# Side-chain choices in a minibinder against PCu(A)C

The target is the copper chaperone PCu(A)C from Alphaproteobacteria.

Target sequence: MDYGNSQRRWLTMAIVLAWRAVSSRSAAAQDRLPVPLVVSGAWAQAVPPEARESKGFVIVRNTGTTMDRLVSAWSPDVETVRLRERDPVSATEFRPAAEGLPVPTDGTLTMEAEGPHLALNGLRQPLRSGDMIRVFLRFERAGEIAVELRGHDH

Starting binder sequence: SNDVAIGLSKEEYLKLKQEFLQLQLKFFKYVYEHPEEFSEEELEEAKERALAVIDLIELSIETVDLTEEELQKFLDQKEFIEFVYNRLSQ

Predicted complex (target, then binder):
């Protein structure tokens, strides 16, 4: 058993009990304050059935008074989702968005094939026109927002 | 023209997160058992991926109202990924 370290098991159990007590007091029905982000225009490029990579796109409007930042993403339908931005030195190259992608106050982050985008790597199923990929976008301030990317040929 | 953000129950969110984690665990188990099949660059990328997945587990632990069993499962998954990360870092 990989859990033969009794020290770690004791620490794990203590954390579980403390966390559970705090969490059980949360409002389960979720009267959440409105997040100031509106996500729209979600789609992904349809690709040949043997392809294992594609690009995904969303539009994120920030109606709030504080900048937010898309810092990571994940999907149960792909192995990794990575944030890409155009390399400022080379017009034809992309680089990791290591600082995330900013969503300016009263502004918009717009993803597109020749600009910021989601790199979808390791597709588990073919991504044809009309297929859907479920993605969780993690924002520094807003938390996670779940979206569905619809496959499109263009 | 369409609303693409989706609301999820706790149960649906955890189901999807666990599907994602099972895929990641399969990958890390394979890398641990067959490190010779990966280039040095691929092993470095696997280490970065491990840290990213650990962060996603920690986010769920911090933000979701987990039962004792759900929490223990996340902690066990995190521990295994940490083990693989440490092994690849030696």
């Amino acid at each position: 058993m990989d859990y033969g370290n009794s020290q770690r098991r004791w620490l794990t159990m203590a954390i579980v009990l403390a966390w559970r007590a705090v969490s059980s007091r949360s409002a389960a029905a979720q009267d959440r304050l409105p997040v100031p982000l509106v996500v729209s225009g979600a789609w992904a490029q349809a690709v040949p059935p043997e392809a294992r990579e594609s690009k995904g796109f969303v539009i994120v409007r920030n109606t709030g008074t504080t900048m937010d930042r898309l810092v990571s993403a994940w999907s149960p339908d792909v192995e990794t989702v990575r944030l890409r931005e155009r390399d400022p030195v080379s017009a034809t190259e992309f680089r990791p968005a290591a600082e995330g992608l900013p969503v300016p106050t009263d502004g918009t982050l717009t993803m597109e094939a020749e600009g910021p985008h989601l790199a979808l790597n390791g597709l588990r199923q073919p991504l044809r026109s009309g297929d859907m990929i479920r993605v969780f976008l993690r924002f520094e301030r807003a938390g996670e927002i779940a979206v569905e990317l619809r496959g499109h040929d263009h | 023209s369409n609303d693409v953000a989706i609301g999820l129950s706790k149960e649906e969110y955890l189901k999807l997160k666990q599907e994602f984690l099972q895929l990641q665990l399969k990958f890390f188990k394979y890398v641990y058992e067959h490190p010779e099949e990966f280039s040095e660059e691929e092993l470095e990328e696997a280490k970065e991926r491990a840290l990213a997945v650990i962060d996603l587990i920690e986010l769920s632990i911090e933000t979701v109202d987990l039962t004792e069993e759900e929490l223990q499962k996340f902690l066990d998954q995190k521990e295994f990924i940490e083990f693989v990360y440490n092994r690849l870092s030696q």

All structures and mutational effects described here come from computation, and none from experiment.

Trial 1. The binder mutation D3→Y is predicted to enhance affinity over the starting design, which serves as the first reference. The aspartate sits in a loop and has no lasting contact with the target, whereas the tyrosine brushes target V39, S40, G41 and A42. An uncharged ring may suit these small residues better than a carboxylate, though the contact is light and the binder also shifts. This variant becomes the reference.

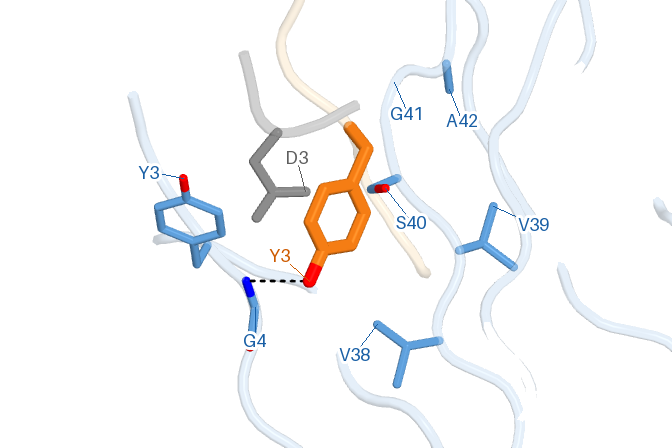
D3→Y near target V39, S40, G41 and A42, with the old side chain in gray, the new one in orange and target residues in blue. In every panel, a dashed line is a polar contact in that particular model; some don't hold up in repeat predictions, and the text doesn't count them.

Trial 2. The K10→W variant is expected to bind much less tightly than the reference. In the binder's first helix, the lysine only grazes target A29, while the tryptophan forms a hydrogen bond to target D31. The binder moves as well, so accommodating the bulky ring may cost more than the bond returns. The reference keeps K10.

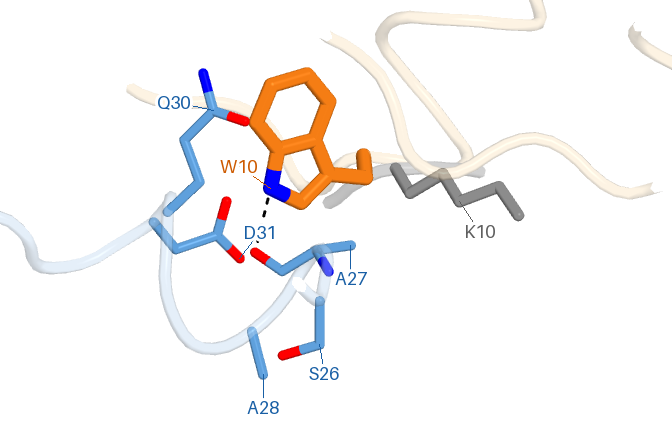
K10→W near target A28, Q30 and D31, with the old binder laid onto the new pose.

Trial 3. If the binder takes on V64→H, its predicted engagement with the target is severely impaired. Neither side chain at this loop position holds a target contact. The binder settles differently, with its F20 gaining target S75 and P76 and its L59 losing target E144. The effect seems indirect, and these contacts do not explain its size. V64 stays.

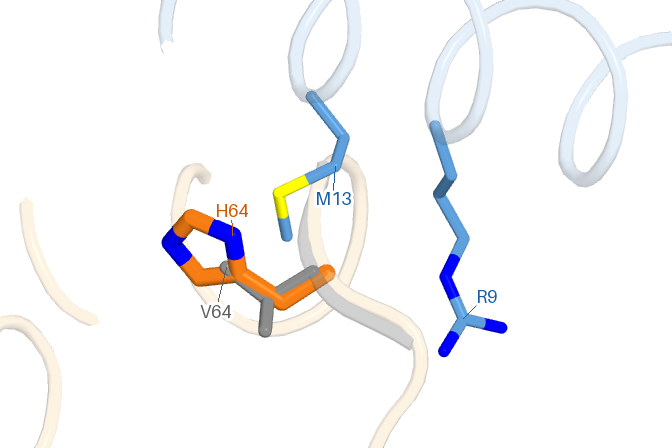
V64→H with target R9 and M13, the old binder overlaid on the new pose.

Trial 4. Once L59→Y is introduced, the design becomes a tighter binder in the prediction. Both residues lie against target R138 and E144 from the second helix, so the partners stay the same although the pose changes. Tyrosine's broad face and polar tip plausibly fit these long, charged side chains better than leucine does. Y59 joins Y3 in the reference.

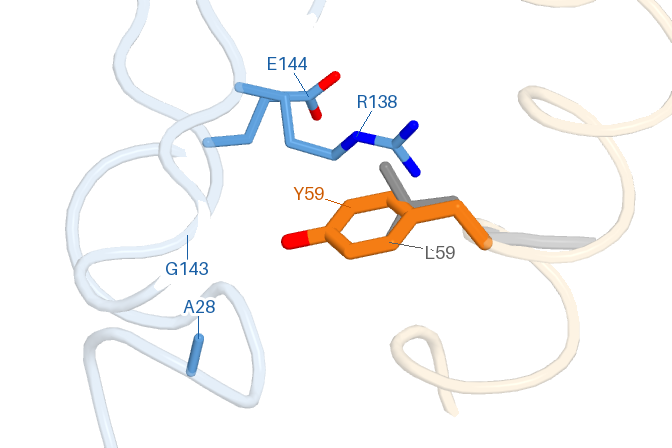
L59→Y beside target R138, G143 and E144, with the old binder laid onto the new pose.

Trial 5. Introducing E11→Y/F20→K sharply lowers the binder's predicted affinity. Both positions are in the first helix, where E11 has no regular partner and F20 rests against target W74. The variant cannot be placed reliably on the target, so its contacts are unknown. Replacing an aromatic partner of W74 with a charge is the likelier cause, but the mutations are not tested separately. Neither is kept.

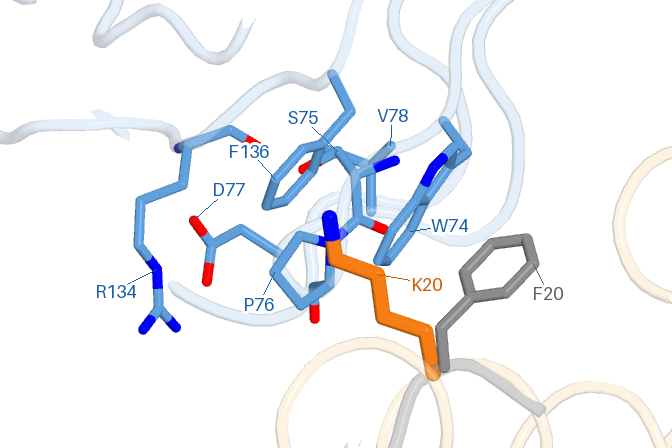
F20→K near target W74, S75 and P76, with the variant laid onto the earlier design's pose.

Trial 6. In the modelled complex, Y59→Q is an affinity-reducing change. Glutamine still lies along target R138 and adds a hydrogen bond to it, but it gives up target E144. This suggests that covering both residues with a ring is worth more than the added polar interaction. The reference retains Y59.

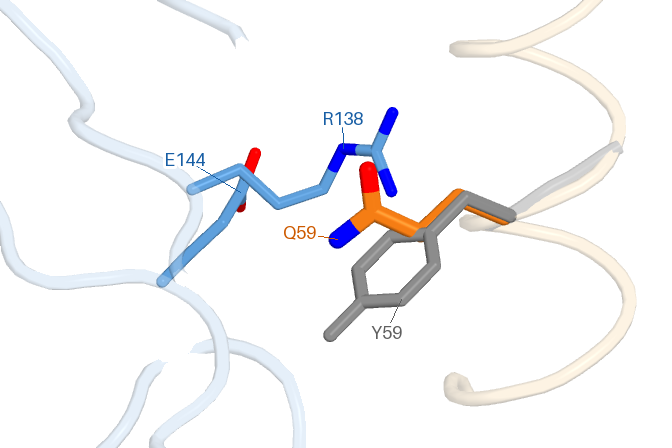
Y59→Q beside target R138 and E144, the old binder overlaid on the new pose.

Trial 7. The L8→H variant is expected to bind about as well as the reference. The loop leucine touches target V22 and F136, and in a shifted pose the histidine keeps only F136. The V22 contact therefore looks dispensable, and a more polar ring appears acceptable beside F136. With no clear gain, L8 stays.

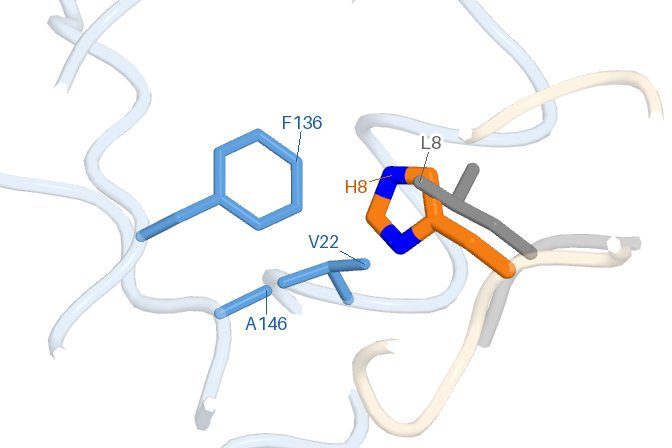
L8→H with target V22, F136 and A146, the old binder laid onto the new pose.

Trial 8. If the binder takes on Y13→P/F20→I, its engagement is predicted to be greatly impaired. In the first helix, Y13 lies against target W74, F136 and E144 and hydrogen-bonds to E144, while binder F20 also meets W74. The variant has no trustworthy pose from which to read new contacts. Two aromatic side chains are gone, and proline tends to disrupt helices, so either mutation could be responsible. Both are dropped.

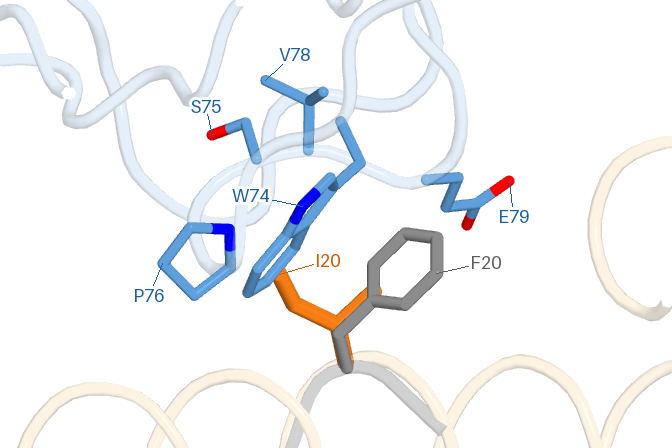
F20→I near target W74, S75 and P76, with the variant placed on the earlier design's pose.

Trial 9. With K17→F in the first helix, the design is computed to be a much weaker binder. Lysine and phenylalanine both press against target W74, so the contacts alone do not explain the loss. Lysine can lay its flexible chain along a tryptophan and offer a positive charge, whereas a rigid ring may force the shift seen in the pose. K17 remains in the reference.

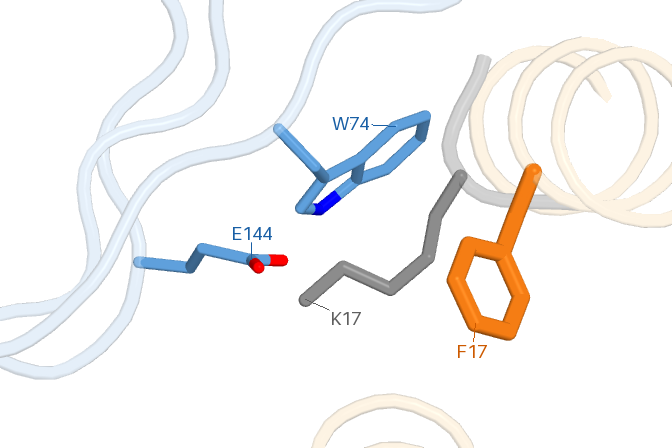
K17→F beside target W74 and E144.

Trial 10. Introducing Y59→L/L66→I greatly lowers the modelled affinity. Leucine at 59 still reaches target R138 and E144, while loop position 66, previously without a partner, now skims target R20 as the binder shifts. Losing the tyrosine probably contributes, in line with trial 4, but the share due to I66 is not isolated. The reference is unchanged.

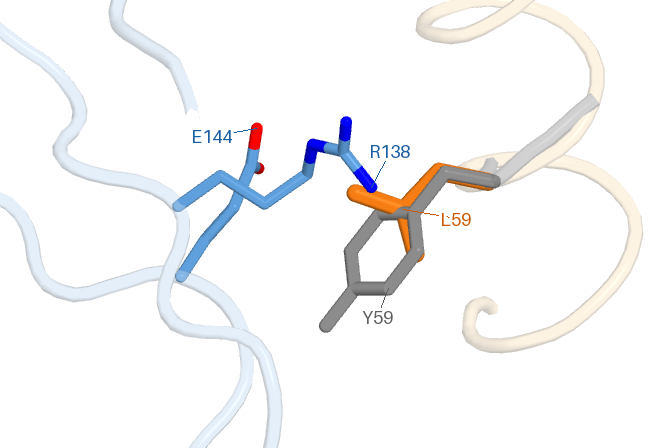
Y59→L beside target R138 and E144, with the old binder laid onto the new pose.

Trial 11. For the binder in complex with the target, E12→D/E68→D is predicted to be affinity-neutral. These positions, in the first and third helices, make no persistent target contact before or after. Each mutation shortens a side chain while keeping its charge, which probably explains the tolerance despite some movement of the binder. Neither is carried forward.

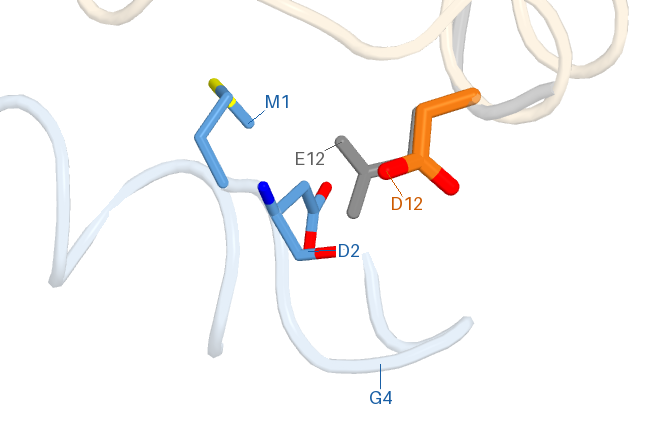
E12→D with target M1, D2 and G4, the old binder overlaid on the new pose.

Trial 12. The K17→A/F20→S variant is expected to bind far less tightly than the reference. Binder K17 and F20 sit about a helical turn apart, and both lean on target W74. Alanine and serine are probably too small to cover that ring, although no dependable pose is available to confirm this or to divide the blame. Both original residues stay.

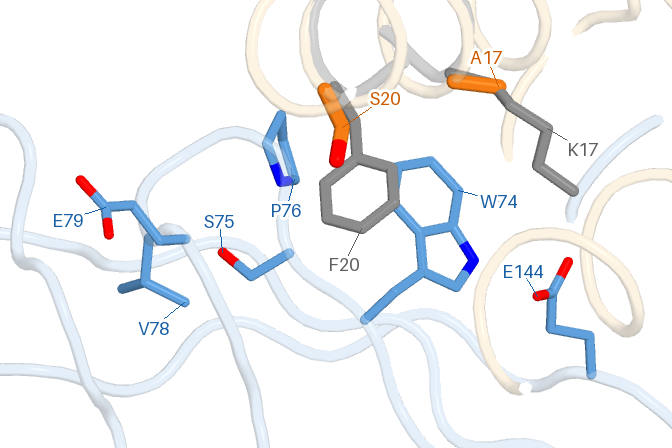
K17→A/F20→S near target W74, S75, P76 and E144, with the variant laid onto the earlier design's pose.

Trial 13. If the binder takes on Y13→F/L23→I, its predicted engagement is preserved. F13 keeps the packing against target W74, F136 and E144 but loses the hydrogen bond to E144. Farther along the first helix, I23 retains target R124 and lets go of target E79. The ring at 13 seems to matter more than its hydroxyl, though a new salt bridge from binder K17 to target E144 may compensate in the shifted pose. The reference stands.

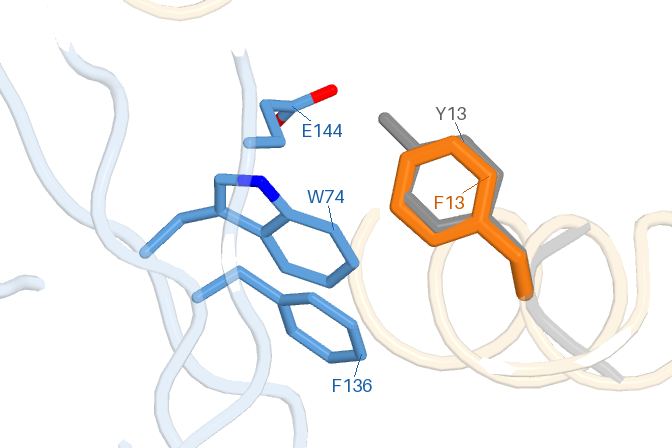
Y13→F among target W74, F136 and E144, with the old binder laid onto the new pose.

Trial 14. Once Y59→T is introduced, the design is predicted to become a weaker binder. The short threonine touches target R138 but no longer target E144. As the binder moves, its Y13 loses target W74 and its E45 gains a salt bridge to target R82. As with glutamine, a smaller polar residue seems unable to replace the ring, and Y59 is retained.

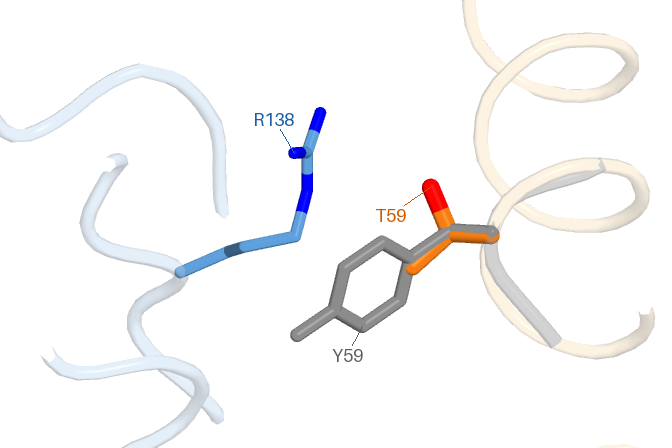
Y59→T beside target R138, the old binder overlaid on the new pose.

Trial 15. Introducing L16→Y/L56→E raises the binder's predicted affinity. In the first helix, Y16 keeps leucine's contacts with target P76 and F136 and adds target R134. In the second, E56 still lies against target W74 and gains a hydrogen bond to target S72, although it comes near the like charge of target E144. The pose adjusts, and binder F20 picks up target S75. Wider packing and the new bond may both help, but neither mutation can be credited alone. Both enter the reference.

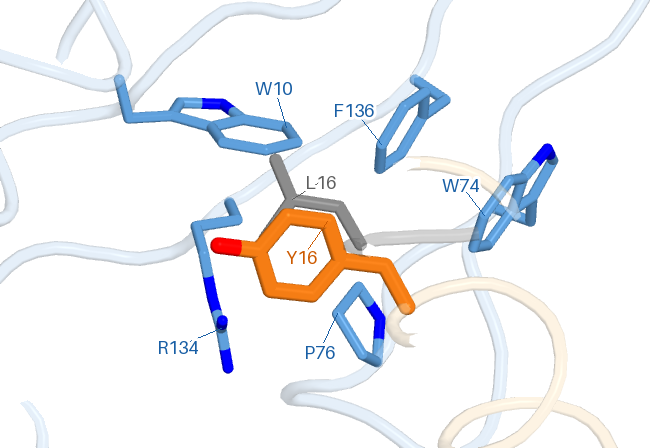
L16→Y among target W74, P76, R134 and F136.

Trial 16. In the computed complex, Y3→L/K17→I is a strongly affinity-reducing change. Binder Y3 rests on target S40, whereas L3 only grazes target W19 and R32. I17 still meets target W74, but the interface rearranges. Binder Y13 stops packing against target E144, binder F20 trades target S75 for P76, binder E56 moves its hydrogen bond from target S72 to W74, and binder R49 gains packing against target E79. Trials 1 and 9 make both mutations plausible causes, and neither is kept.

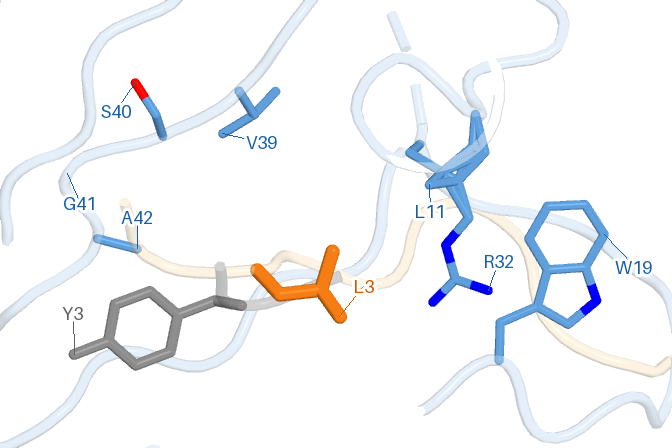
Y3→L with target W19, R32, V39 and S40.

Trial 17. The Y16→F variant is predicted to bind about as tightly as the reference. Phenylalanine keeps target R134 and F136 but loses target P76. In the adjusted pose, binder F20 takes up P76 and binder R49 settles against target E79. The hydroxyl at 16 thus appears unnecessary, but removing it brings no clear benefit, so Y16 stays.

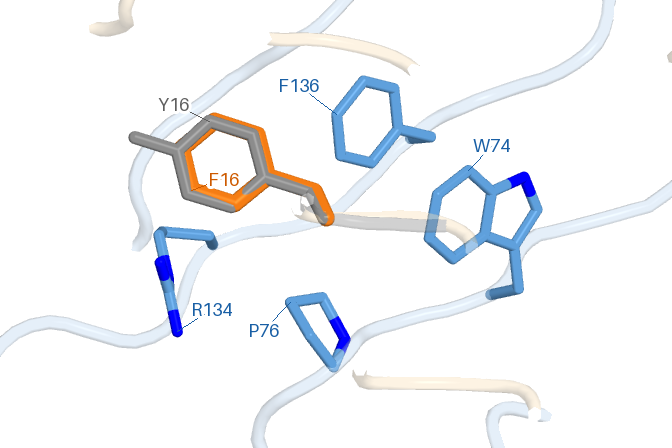
Y16→F near target P76, R134 and F136, with the old binder laid onto the new pose.

The best design overall is the reference set in trial 15, which carries D3→Y/L16→Y/L56→E/L59→Y. It is predicted to bind far better than the starting design, and its interface is modelled with confidence.

Final binder sequence: SNYVAIGLSKEEYLKYKQEFLQLQLKFFKYVYEHPEEFSEEELEEAKERALAVIDEIEYSIETVDLTEEELQKFLDQKEFIEFVYNRLSQ

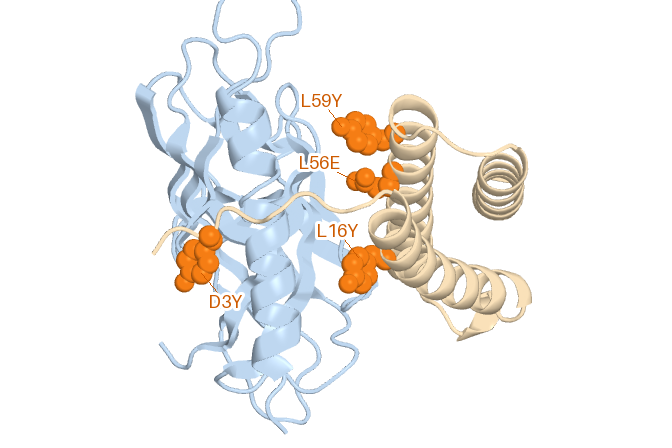
The whole final complex, with the target in pale blue, the binder in pale orange and the side chains that differ from the start as orange spheres.

The predictions favor a binder whose first helix covers target W74 and F136 with aromatic side chains at 13, 16 and 20 and a lysine at 17. Tyrosine and phenylalanine both appear acceptable at 13 and 16. The case for F20 rests on paired mutations, all of which leave the pose uncertain. Around this core, binder E19, R49 and D55 form salt bridges with target R134, E79 and R138, respectively, and binder Q24 hydrogen-bonds to the backbone of target E79, though none of these is tested by mutation.

On the second helix, the predictions prefer tyrosine at 59, spanning target R138 and E144, to leucine, glutamine or threonine. Glutamate at 56, reaching target S72 and W74, is favored in company with an aromatic residue at 16. In the binder's opening loop, tyrosine is preferred to aspartate at 3, near target S40, while position 8 accepts leucine or histidine against target F136.

The predictions argue against stripping away the side chains around target W74, putting proline in the first helix, or replacing binder K17 with a hydrophobic residue. They also disfavor tryptophan at binder position 10 and histidine at 64, so a position with little target contact is not necessarily free to change. An added hydrogen bond does not ensure a predicted gain, and it should be weighed against any packing lost and any movement of the binder.